The starting design was an antibody Fv set against a DUF1566 domain-containing protein from Aeromonas hydrophila. Nothing was tested at the bench: all structures and outcomes came from computation.

Target sequence: TISGSGVNKGMLTGVAAGTVTITASGKANGQVFSSTADVTVEPFLTVSNVGSFSIPDVVRLNWEDADAYCNALATAGGGWRLPSLDELVALYDAYQNPLGWPAYSAYWTSAVFNENSHYIVSLLNGGAFGSFNSNHNHSTCIR

Starting design: VH: EVKLVESGGDLVKPGGSLKLSCAASGFTFSGFSMSWVRQTPDKRLEWVATIKKDGSEKYYPDSVKGRFTISRDNAKNTLYLQIDSLKSEDTAIYFCARVTGRLLMDYWGQGTSVTVSS VL: DIVMTQSPATLSVTPGDRVSLSCRASQTISADLHWYQQKSHESPRLLIKFISLRASGIPSRFSGSGSGSDFTLSINSVEPEDVGVYYCQNSGPNSATFGGGTKLEIK

Co-folded model of the target and the binder:
Amino acid sequence: TISGSGVNKGMLTGVAAGTVTITASGKANGQVFSSTADVTVEPFLTVSNVGSFSIPDVVRLNWEDADAYCNALATAGGGWRLPSLDELVALYDAYQNPLGWPAYSAYWTSAVFNENSHYIVSLLNGGAFGSFNSNHNHSTCIR
Amino acid sequence: EVKLVESGGDLVKPGGSLKLSCAASGFTFSGFSMSWVRQTPDKRLEWVATIKKDGSEKYYPDSVKGRFTISRDNAKNTLYLQIDSLKSEDTAIYFCARVTGRLLMDYWGQGTSVTVSS
Amino acid sequence: DIVMTQSPATLSVTPGDRVSLSCRASQTISADLHWYQQKSHESPRLLIKFISLRASGIPSRFSGSGSGSDFTLSINSVEPEDVGVYYCQNSGPNSATFGGGTKLEIK
């Protein structure tokens, strides 16, 4: 199942949830070695001790629509919400700029910055900013 | 509980070298970037080095670049700072710190004292 | 390079006072502005992160505010154990800069 991933940077276009087989081959001392593994491709990224993050849509949303999107997301059985500031910072710490995720602007959090604004975080460099709720930013959801 | 313990501080002469260590426990060391911050006798804090969790990138301010080398051994849960060509202005208490996000230092060690004097 | 200027250098207060410590950046910065407390003979401790979010275990009398280049740490009722030096810190992508500190002391 593909969860909300509309655009990737050309490397992840068309990636679907499921199992893929990865083969690694090499040569040592004139001897060829080969190894295979099955890899399950999940419709989300997991950060240990934090949670799982949905693959973001390319569509940027205002904060109210981002919140509603996450609460309504049915991927993997539902149960999603916008991440807190700490949770999104932890995603940055684990993956930085996850491959194929939109990198042009920052991602919404549920943390209030001030009246009519919430914190956003750049997954490129970890910077945190306040953003008016009417601005359009990327959304990833956590469960 | 997160614990960071520095060691290796000493009295050294200008031009000398010193290697500081920081032993980490209570968290997955290889999952976090780490920094060194020094506190000079006038109580000012100065960031002096950061290393990414896998050791792939290292950052320094211009004031110490070329003389300080940060490194880590993730198998031993240990952070290092090699300080070469020591100058009197390097006299300070050196702290290691755990990093999250953009150089947010959420846990600090107790510090180890370096004195550069002739 | 961003310079962080803290004022006043020393603040002498009576327990129960409401106090404000100033931190000014030489230019507009992101919300990566953090405050640390250092008590005598101790290492620094994270107090406030991202301008206004208290770190775990920090009493509610501490709060942070500000935006752009002007930031404030407030203590709404100073207690004797709050004596120490308070540092603000700006984080760039690959660098960090601390202010010079404000020493809080009891009259």
């Amino acid at each position: 199942t593909i969860s909300g991933s509309g655009v990737n940077k050309g490397m992840l276009t068309g990636v679907a949830a499921g199992t893929v087989t990865i083969t690694a081959s090499g040569k040592a001392n004139g001897q060829v070695f080969s190894s295979t593994a099955d890899v399950t491709v999940e419709p989300f990224l997991t950060v240990s001790n934090v949670g799982s993050f949905s693959i973001p849509d390319v569509v940027r949303l205002n904060w109210e629509d981002a919140d509603a999107y996450c609460n309504a997301l049915a991927t993997a059985g539902g149960g999603w919400r916008l991440p807190s500031l700490d949770e999104l910072v932890a995603l940055y710490d684990a993956y930085q700029n996850p491959l194929g995720w939109p990198a042009y602007s920052a991602y919404w959090t549920s943390a209030v910055f001030n009246e009519n604004s919430h914190y956003i975080v750049s997954l490129l460099n970890g910077g945190a900013f306040g953003s008016f709720n009417s601005n359009h930013n990327h959304s990833t959801c956590i469960r | 509980e997160v614990k960071l313990v520095e060691s290796g501080g000493d009295l050294v002469k200008p031009g000398g070298s010193l290697k500081l260590s920081c032993a980490a426990s209570g968290f997955t060391f290889s999952g976090f970037s780490m920094s060194w911050v020094r506190q000079t006798p006038d109580k000012r804090l100065e960031w002096v080095a950061t290393i990414k969790k896998d050791g792939s990138e290292k950052y320094y301010p211009d004031s110490v670049k070329g003389r300080f080398t940060i490194s880590r051994d993730n198998a031993k849960n240990t952070l290092y700072l090699q300080i070469d060509s020591l100058k009197s202005e390097d006299t300070a208490i050196y702290f290691c710190a755990r990093v999250t996000g953009r150089l947010l230092m959420d846990y600090w060690g107790q510090g180890t004292s370096v004195t550069v004097s002739s | 390079d961003i310079v962080m200027t803290q004022s006043p250098a020393t603040l002498s207060v009576t327990p129960g006072d409401r106090v404000s410590l100033s931190c000014r950046a030489s230019q507009t910065i992101s919300a990566d502005l953090h405050w640390y407390q250092q008590k005598s003979h101790e290492s620094p401790r994270l107090l406030i992160k991202f301008i206004s979010l208290r770190a775990s275990g920090i009493p509610s009398r501490f709060s942070g505010s500000g935006s752009g280049s002007d930031f404030t740490l407030s203590i709404n009722s100073v207690e004797p154990e709050d004596v120490g030096v308070y540092y603000c810190q700006n984080s760039g992508p690959n660098s960090a800069t601390f202010g010079g500190g404000t020493k809080l002391e009891i009259k």

Numbering runs sequentially along each chain. Binder residues carry VH or VL, and all others are the target's.

The Fv bridged a helical patch and neighbouring strands. On the helical side, VH T100 and the VH G101 backbone hydrogen-bonded to D93, VH K53 bonded to the backbone of D93 and A94, and VL K49 formed a salt bridge with D86. Along the strands, VL A31 and VL D32 hydrogen-bonded to the A128 backbone, while VL S30 lay against F129 and VL I51 against F113. VL F50 spanned both regions, and VH R102 reached the loop at N125.

## Mutant 1: VH R102F/VL I29D

VH R102F/VL I29D was predicted to bind more loosely than the starting design, the first incumbent. In CDR-H3, the arginine had rested on N125, G126 and G127 and hydrogen-bonded to N125. Phenylalanine covered the same stretch but could not make those bonds. VL D29 only grazed F129, and VL D32 gained contact with A128. Losing arginine's polar tip may have mattered, but the paired changes could not be separated.

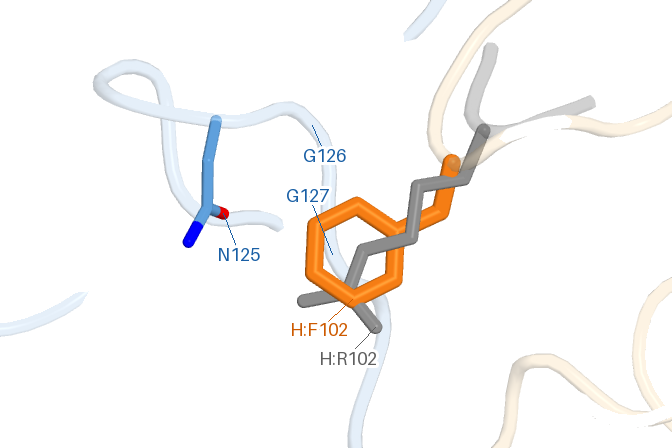
VH R102F beside target N125, G126 and G127, with the old side chain gray, the new one orange and target residues blue. The close-ups each come from a single predicted structure, whose polar contacts are dashed; a bond that most other predictions lack is treated as absent in the text.

## Mutant 2: VH R102I

According to the model, VH R102I likely diminished binding greatly. No reliable pose emerged, so the new contacts were unknown. A short, branched hydrocarbon plausibly made a poor substitute for a long, flexible, charged side chain over this exposed backbone.

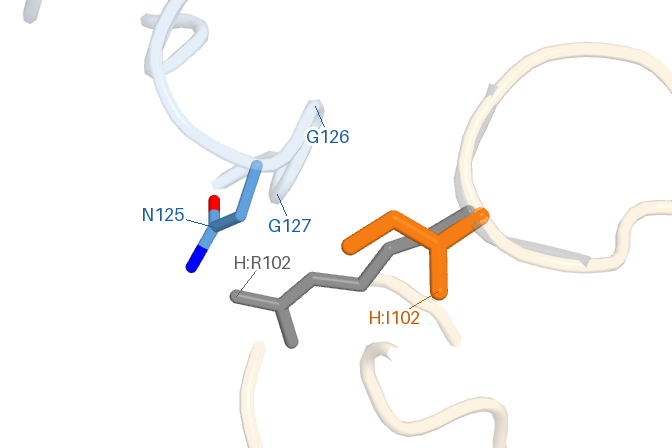
VH R102I with target N125, G126 and G127.

## Mutant 3: VL F50M

I'd call VL F50M a predicted loser for binding. Like phenylalanine, methionine in CDR-L2 touched L85, Y119 and A128, and its backbone hydrogen-bonded to Y119. The unchanged contacts did not explain the loss, though a rigid ring may have filled this hydrophobic site better.

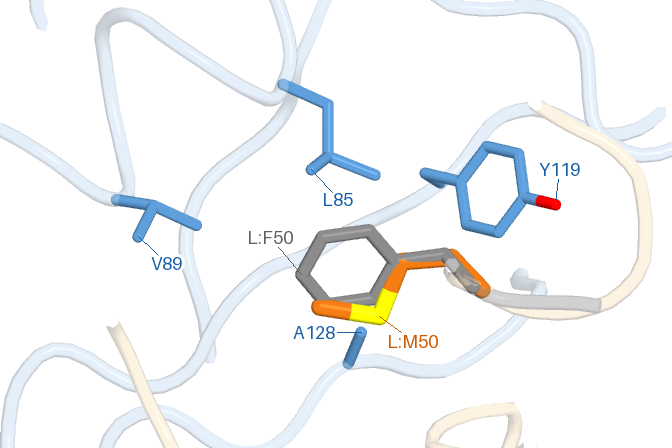
VL F50M with target L85, V89, Y119 and A128.

## Mutant 4: VH G101N

VH G101N severely compromised predicted affinity. The glycine had bonded to D93 through its backbone, whereas the mutant could not be placed with confidence. Glycine permits close approach and unusual backbone angles, and CDR-H3 may have needed either.

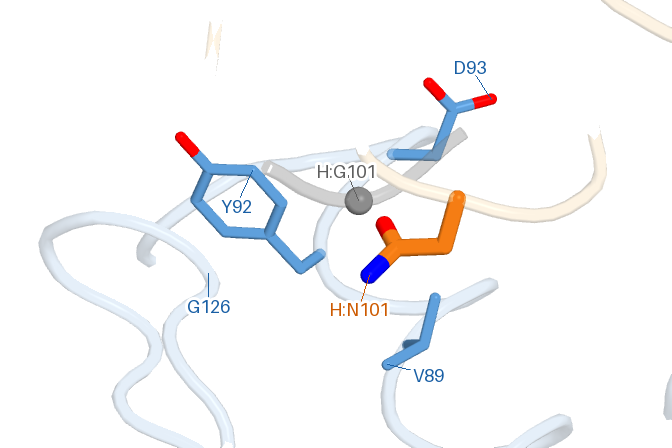
VH G101N with target V89, Y92, D93 and G126.

## Mutant 5: VL D32N/S52L

With VL D32N/S52L, computed binding stayed about level, and the incumbent remained. Asparagine kept aspartate's contact with G127 and its bond to the A128 backbone. Leucine traded serine's hydrogen bond to Y119 for packing against F113 and Y119, while VH R102 lost its bond to the N125 backbone. The tie could have meant harmless changes or opposing effects.

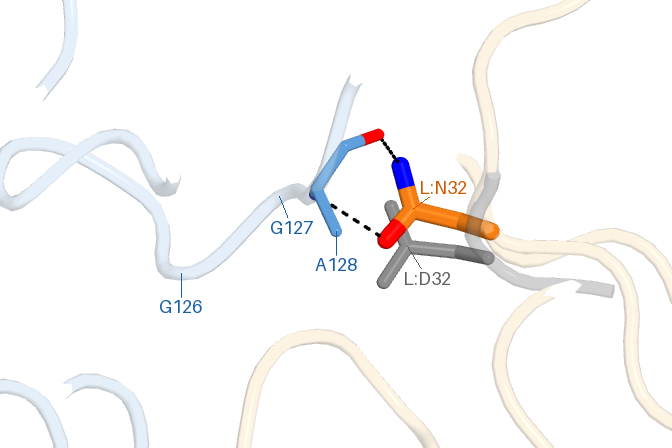
VL D32N with target G126, G127 and A128.

## Mutant 6: VH T100R

The model suggested that VH T100R enhanced recognition of the target. Threonine's hydrogen bond to D93 became a salt bridge. A positive side chain probably suited this acidic helical face better than a small neutral one. The change was carried forward into a new incumbent.

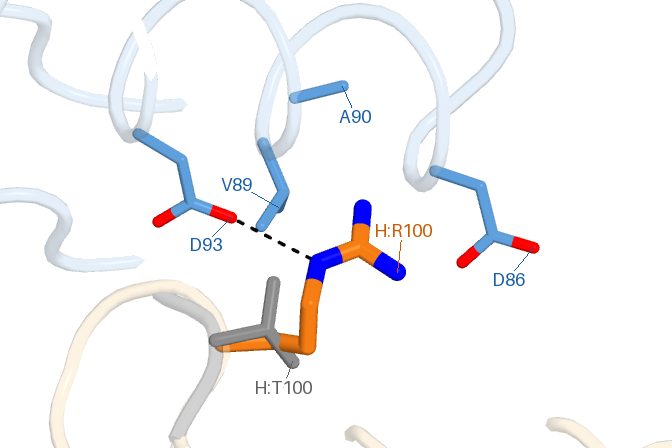
VH T100R with target D86, V89, A90 and D93.

## Mutant 7: VL I29D/P93G

VL I29D/P93G was predicted to bind more tightly, and both changes were kept. Neither original residue had steady target contact. Afterwards VL D29 merely brushed F129, and VL G93 in CDR-L3 still had none. Elsewhere, VH K52 gained a hydrogen bond to Y92, VH R100 settled against V89, and VH R102 lost its bonds to N125. The benefit may have been indirect, through loop shape, and neither change could be credited alone.

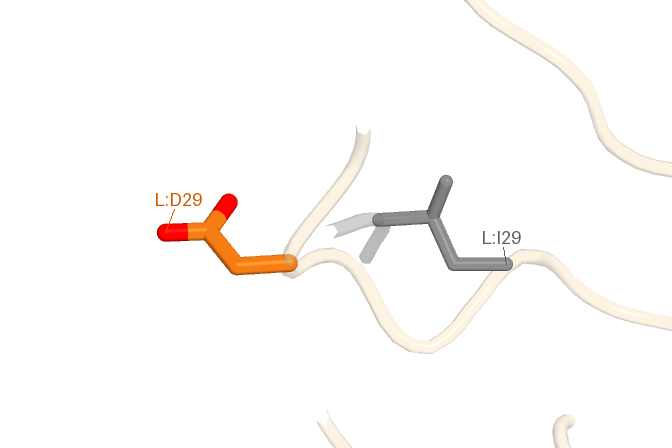
VL I29D, with no target residue near enough to draw.

## Mutant 8: VL D32N

By the model's account, VL D32N likely weakened binding. This CDR-L1 position kept its G127 contact and its bond to the A128 backbone, but no longer packed against A128. VH K52 lost its bond to Y92, although VH R102 gained bonds to N125 and G126. Aspartate's charge may have helped seat the loop; the contacts alone gave a mixed picture.

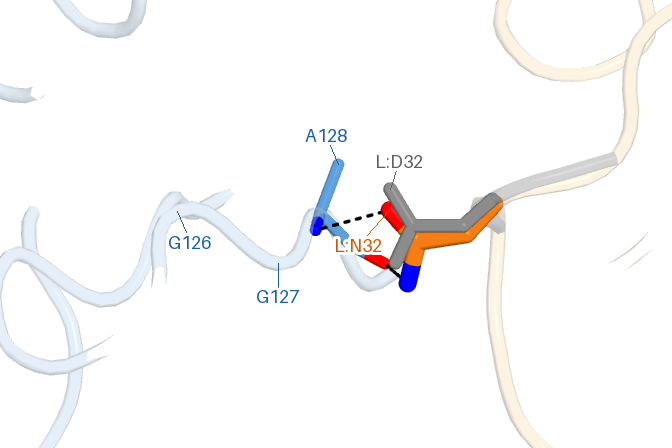
VL D32N with target G126, G127 and A128.

## Mutant 9: VL F50R

I'd rate VL F50R a heavy loser for predicted binding. Phenylalanine had nestled among L85, Y119 and A128, but arginine yielded no trustworthy pose. Putting a charge among these largely nonpolar neighbours was probably costly.

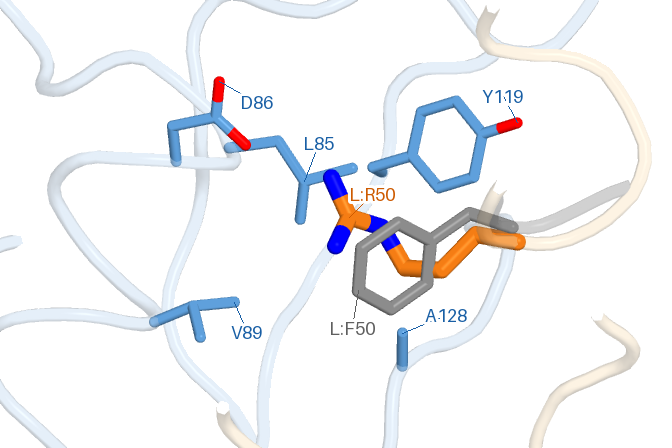
VL F50R laid onto the earlier design's pose, with target L85, D86, V89, Y119 and A128.

## Mutant 10: VL D29G

VL D29G spared predicted affinity, and the incumbent kept its aspartate. Both residues only skimmed F129. Since the side chain could go without evident cost, the gain in mutant 7 probably did not depend on its carboxylate.

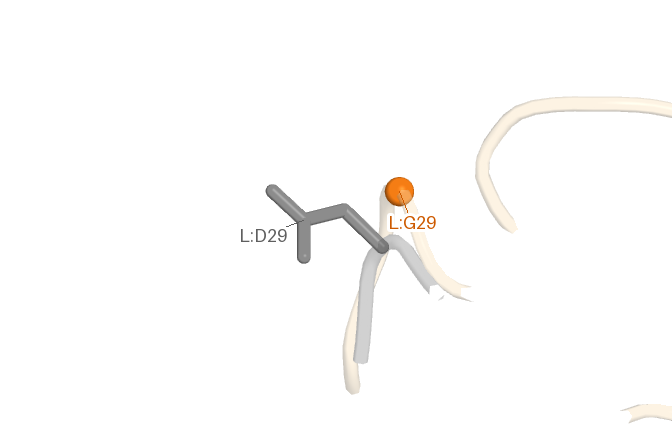
VL D29G, with no target residue close enough to show.

## Mutant 11: VH K53P/VL D32N

For VH K53P/VL D32N, computed binding deteriorated sharply. Proline in CDR-H2 lay against Q96 but gave up lysine's bond to the A94 backbone. Asparagine preserved aspartate's contacts this time, and VH R102 gained a backbone bond with G126. Because VL D32N alone had cost less, proline probably added harm, through the lost bond or a constrained loop.

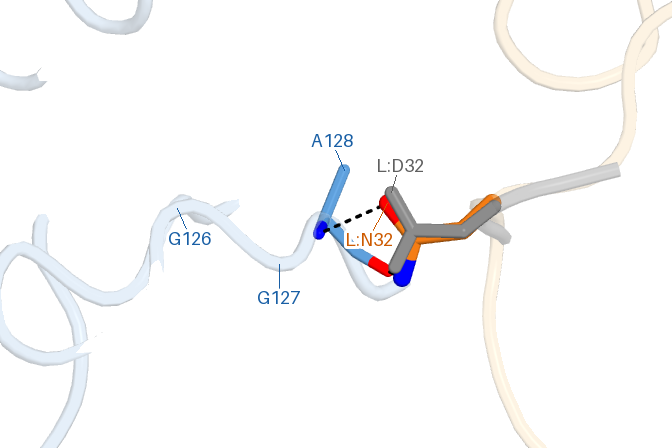
VL D32N with target G126, G127 and A128.

## Mutant 12: VH R102F/VL G93I

The model indicated that VH R102F/VL G93I hindered recognition. Phenylalanine touched N125 as well as arginine's partners G126 and G127, while VL position 93 remained without steady contact. The incumbent's arginine had no hydrogen bonds to N125, so their loss could not explain this result. Its charge or flexibility may have mattered, or isoleucine may have disturbed CDR-L3.

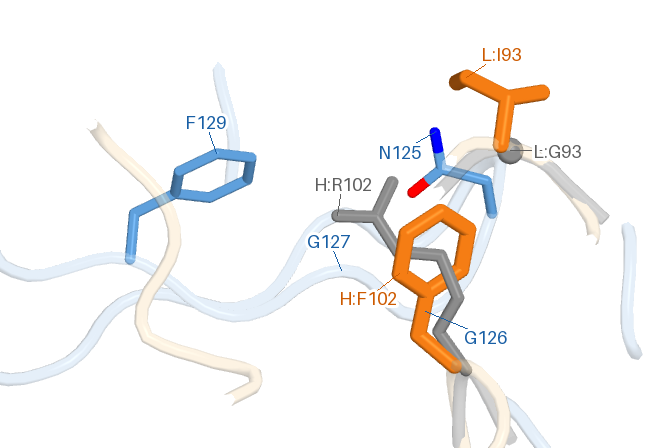
VH R102F and VL G93I with target N125, G126, G127 and F129.

## Mutant 13: VL S52L

VL S52L was predicted to bind more tightly and became the incumbent. Serine's hydrogen bond to Y119 gave way to leucine packing against F113, which VL I51 also touched. Covering that aromatic ring was probably worth more than the polar bond. In mutant 5, VL D32N may have masked this benefit, although the background differed.

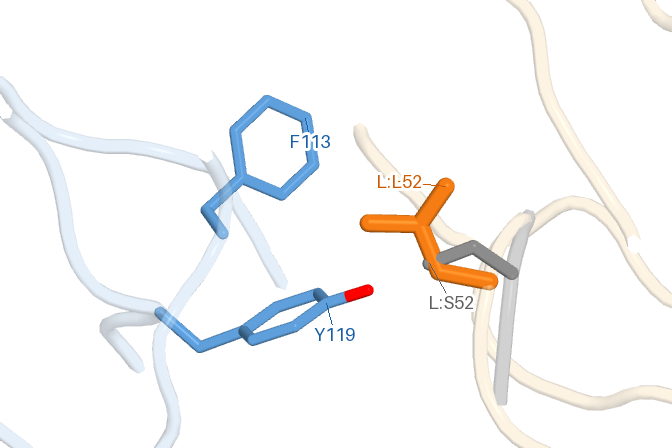
VL S52L with target F113 and Y119.

## Mutant 14: VL F50Y

From what the model said, VL F50Y likely had little effect on binding, and phenylalanine stayed. Tyrosine kept the contacts with L85, Y119 and A128 and the backbone bond to Y119, while VH R102 gained a backbone bond with G126. Beside the methionine and arginine results, this suggested that the aromatic ring was what counted.

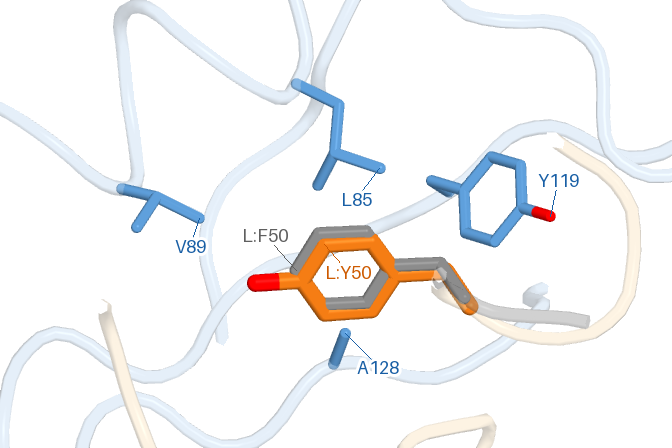
VL F50Y with target L85, V89, Y119 and A128.

## Mutant 15: VL D32F

I'd call VL D32F a major loser for predicted binding. Phenylalanine still met G127 but lost the bond to the A128 backbone, and VL A31 lost contact with Y119. New contacts from VH R100 to the D86 backbone, VH R102 to N125 and VL F50 to V89 did not compensate. A bulky nonpolar ring probably disrupted the close fit along this strand.

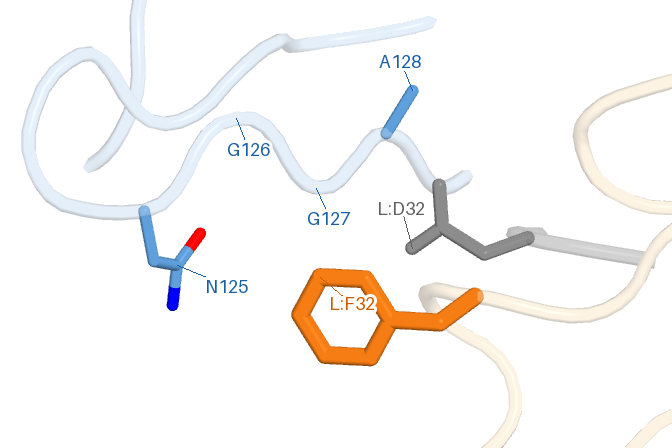
VL D32F with target N125, G126, G127 and A128.

## The resulting design and its target

The best design was mutant 13, carrying VH T100R and VL I29D/S52L/P93G. Its predicted binding was far better than the start's, and its interface was modelled with confidence.

Final design: VH: EVKLVESGGDLVKPGGSLKLSCAASGFTFSGFSMSWVRQTPDKRLEWVATIKKDGSEKYYPDSVKGRFTISRDNAKNTLYLQIDSLKSEDTAIYFCARVRGRLLMDYWGQGTSVTVSS VL: DIVMTQSPATLSVTPGDRVSLSCRASQTDSADLHWYQQKSHESPRLLIKFILLRASGIPSRFSGSGSGSDFTLSINSVEPEDVGVYYCQNSGGNSATFGGGTKLEIK

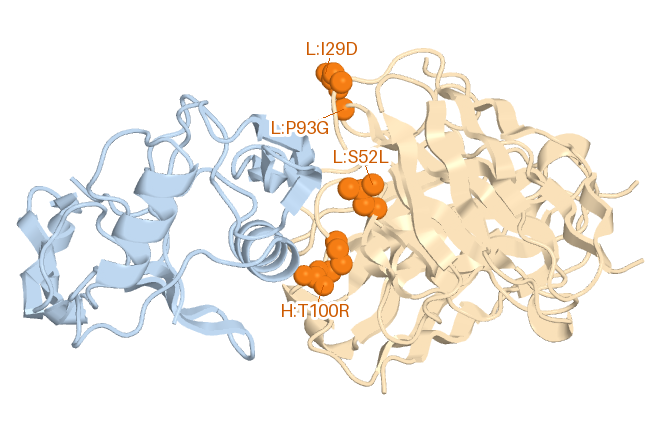
The final complex, with the target pale blue, the binder pale orange and side chains that differ from the start as orange spheres.

On the helical side, the predictions favored arginine at VH 100, pairing with D93 and lying against V89, beside glycine at VH 101. Lysine remained at VH 53, bonding to the target backbone, and at VL 49, pairing with D86, though the latter was never varied.

Along the strands, they favored an aromatic ring at VL 50 for L85, Y119 and A128, and leucine at VL 52 for F113. Aspartate was preferred at VL 32, bonding to the A128 backbone alongside the unvaried VL A31, and arginine at VH 102, over G127. At the periphery, VL 29 accepted aspartate or glycine, while glycine at VL 93 was supported only in combination.

The predictions argued against asparagine at VH 101, methionine or especially arginine at VL 50, and asparagine or especially phenylalanine at VL 32. Hydrophobic replacements at VH 102 and proline at VH 53 also fared badly, though only isoleucine at VH 102 was tried alone.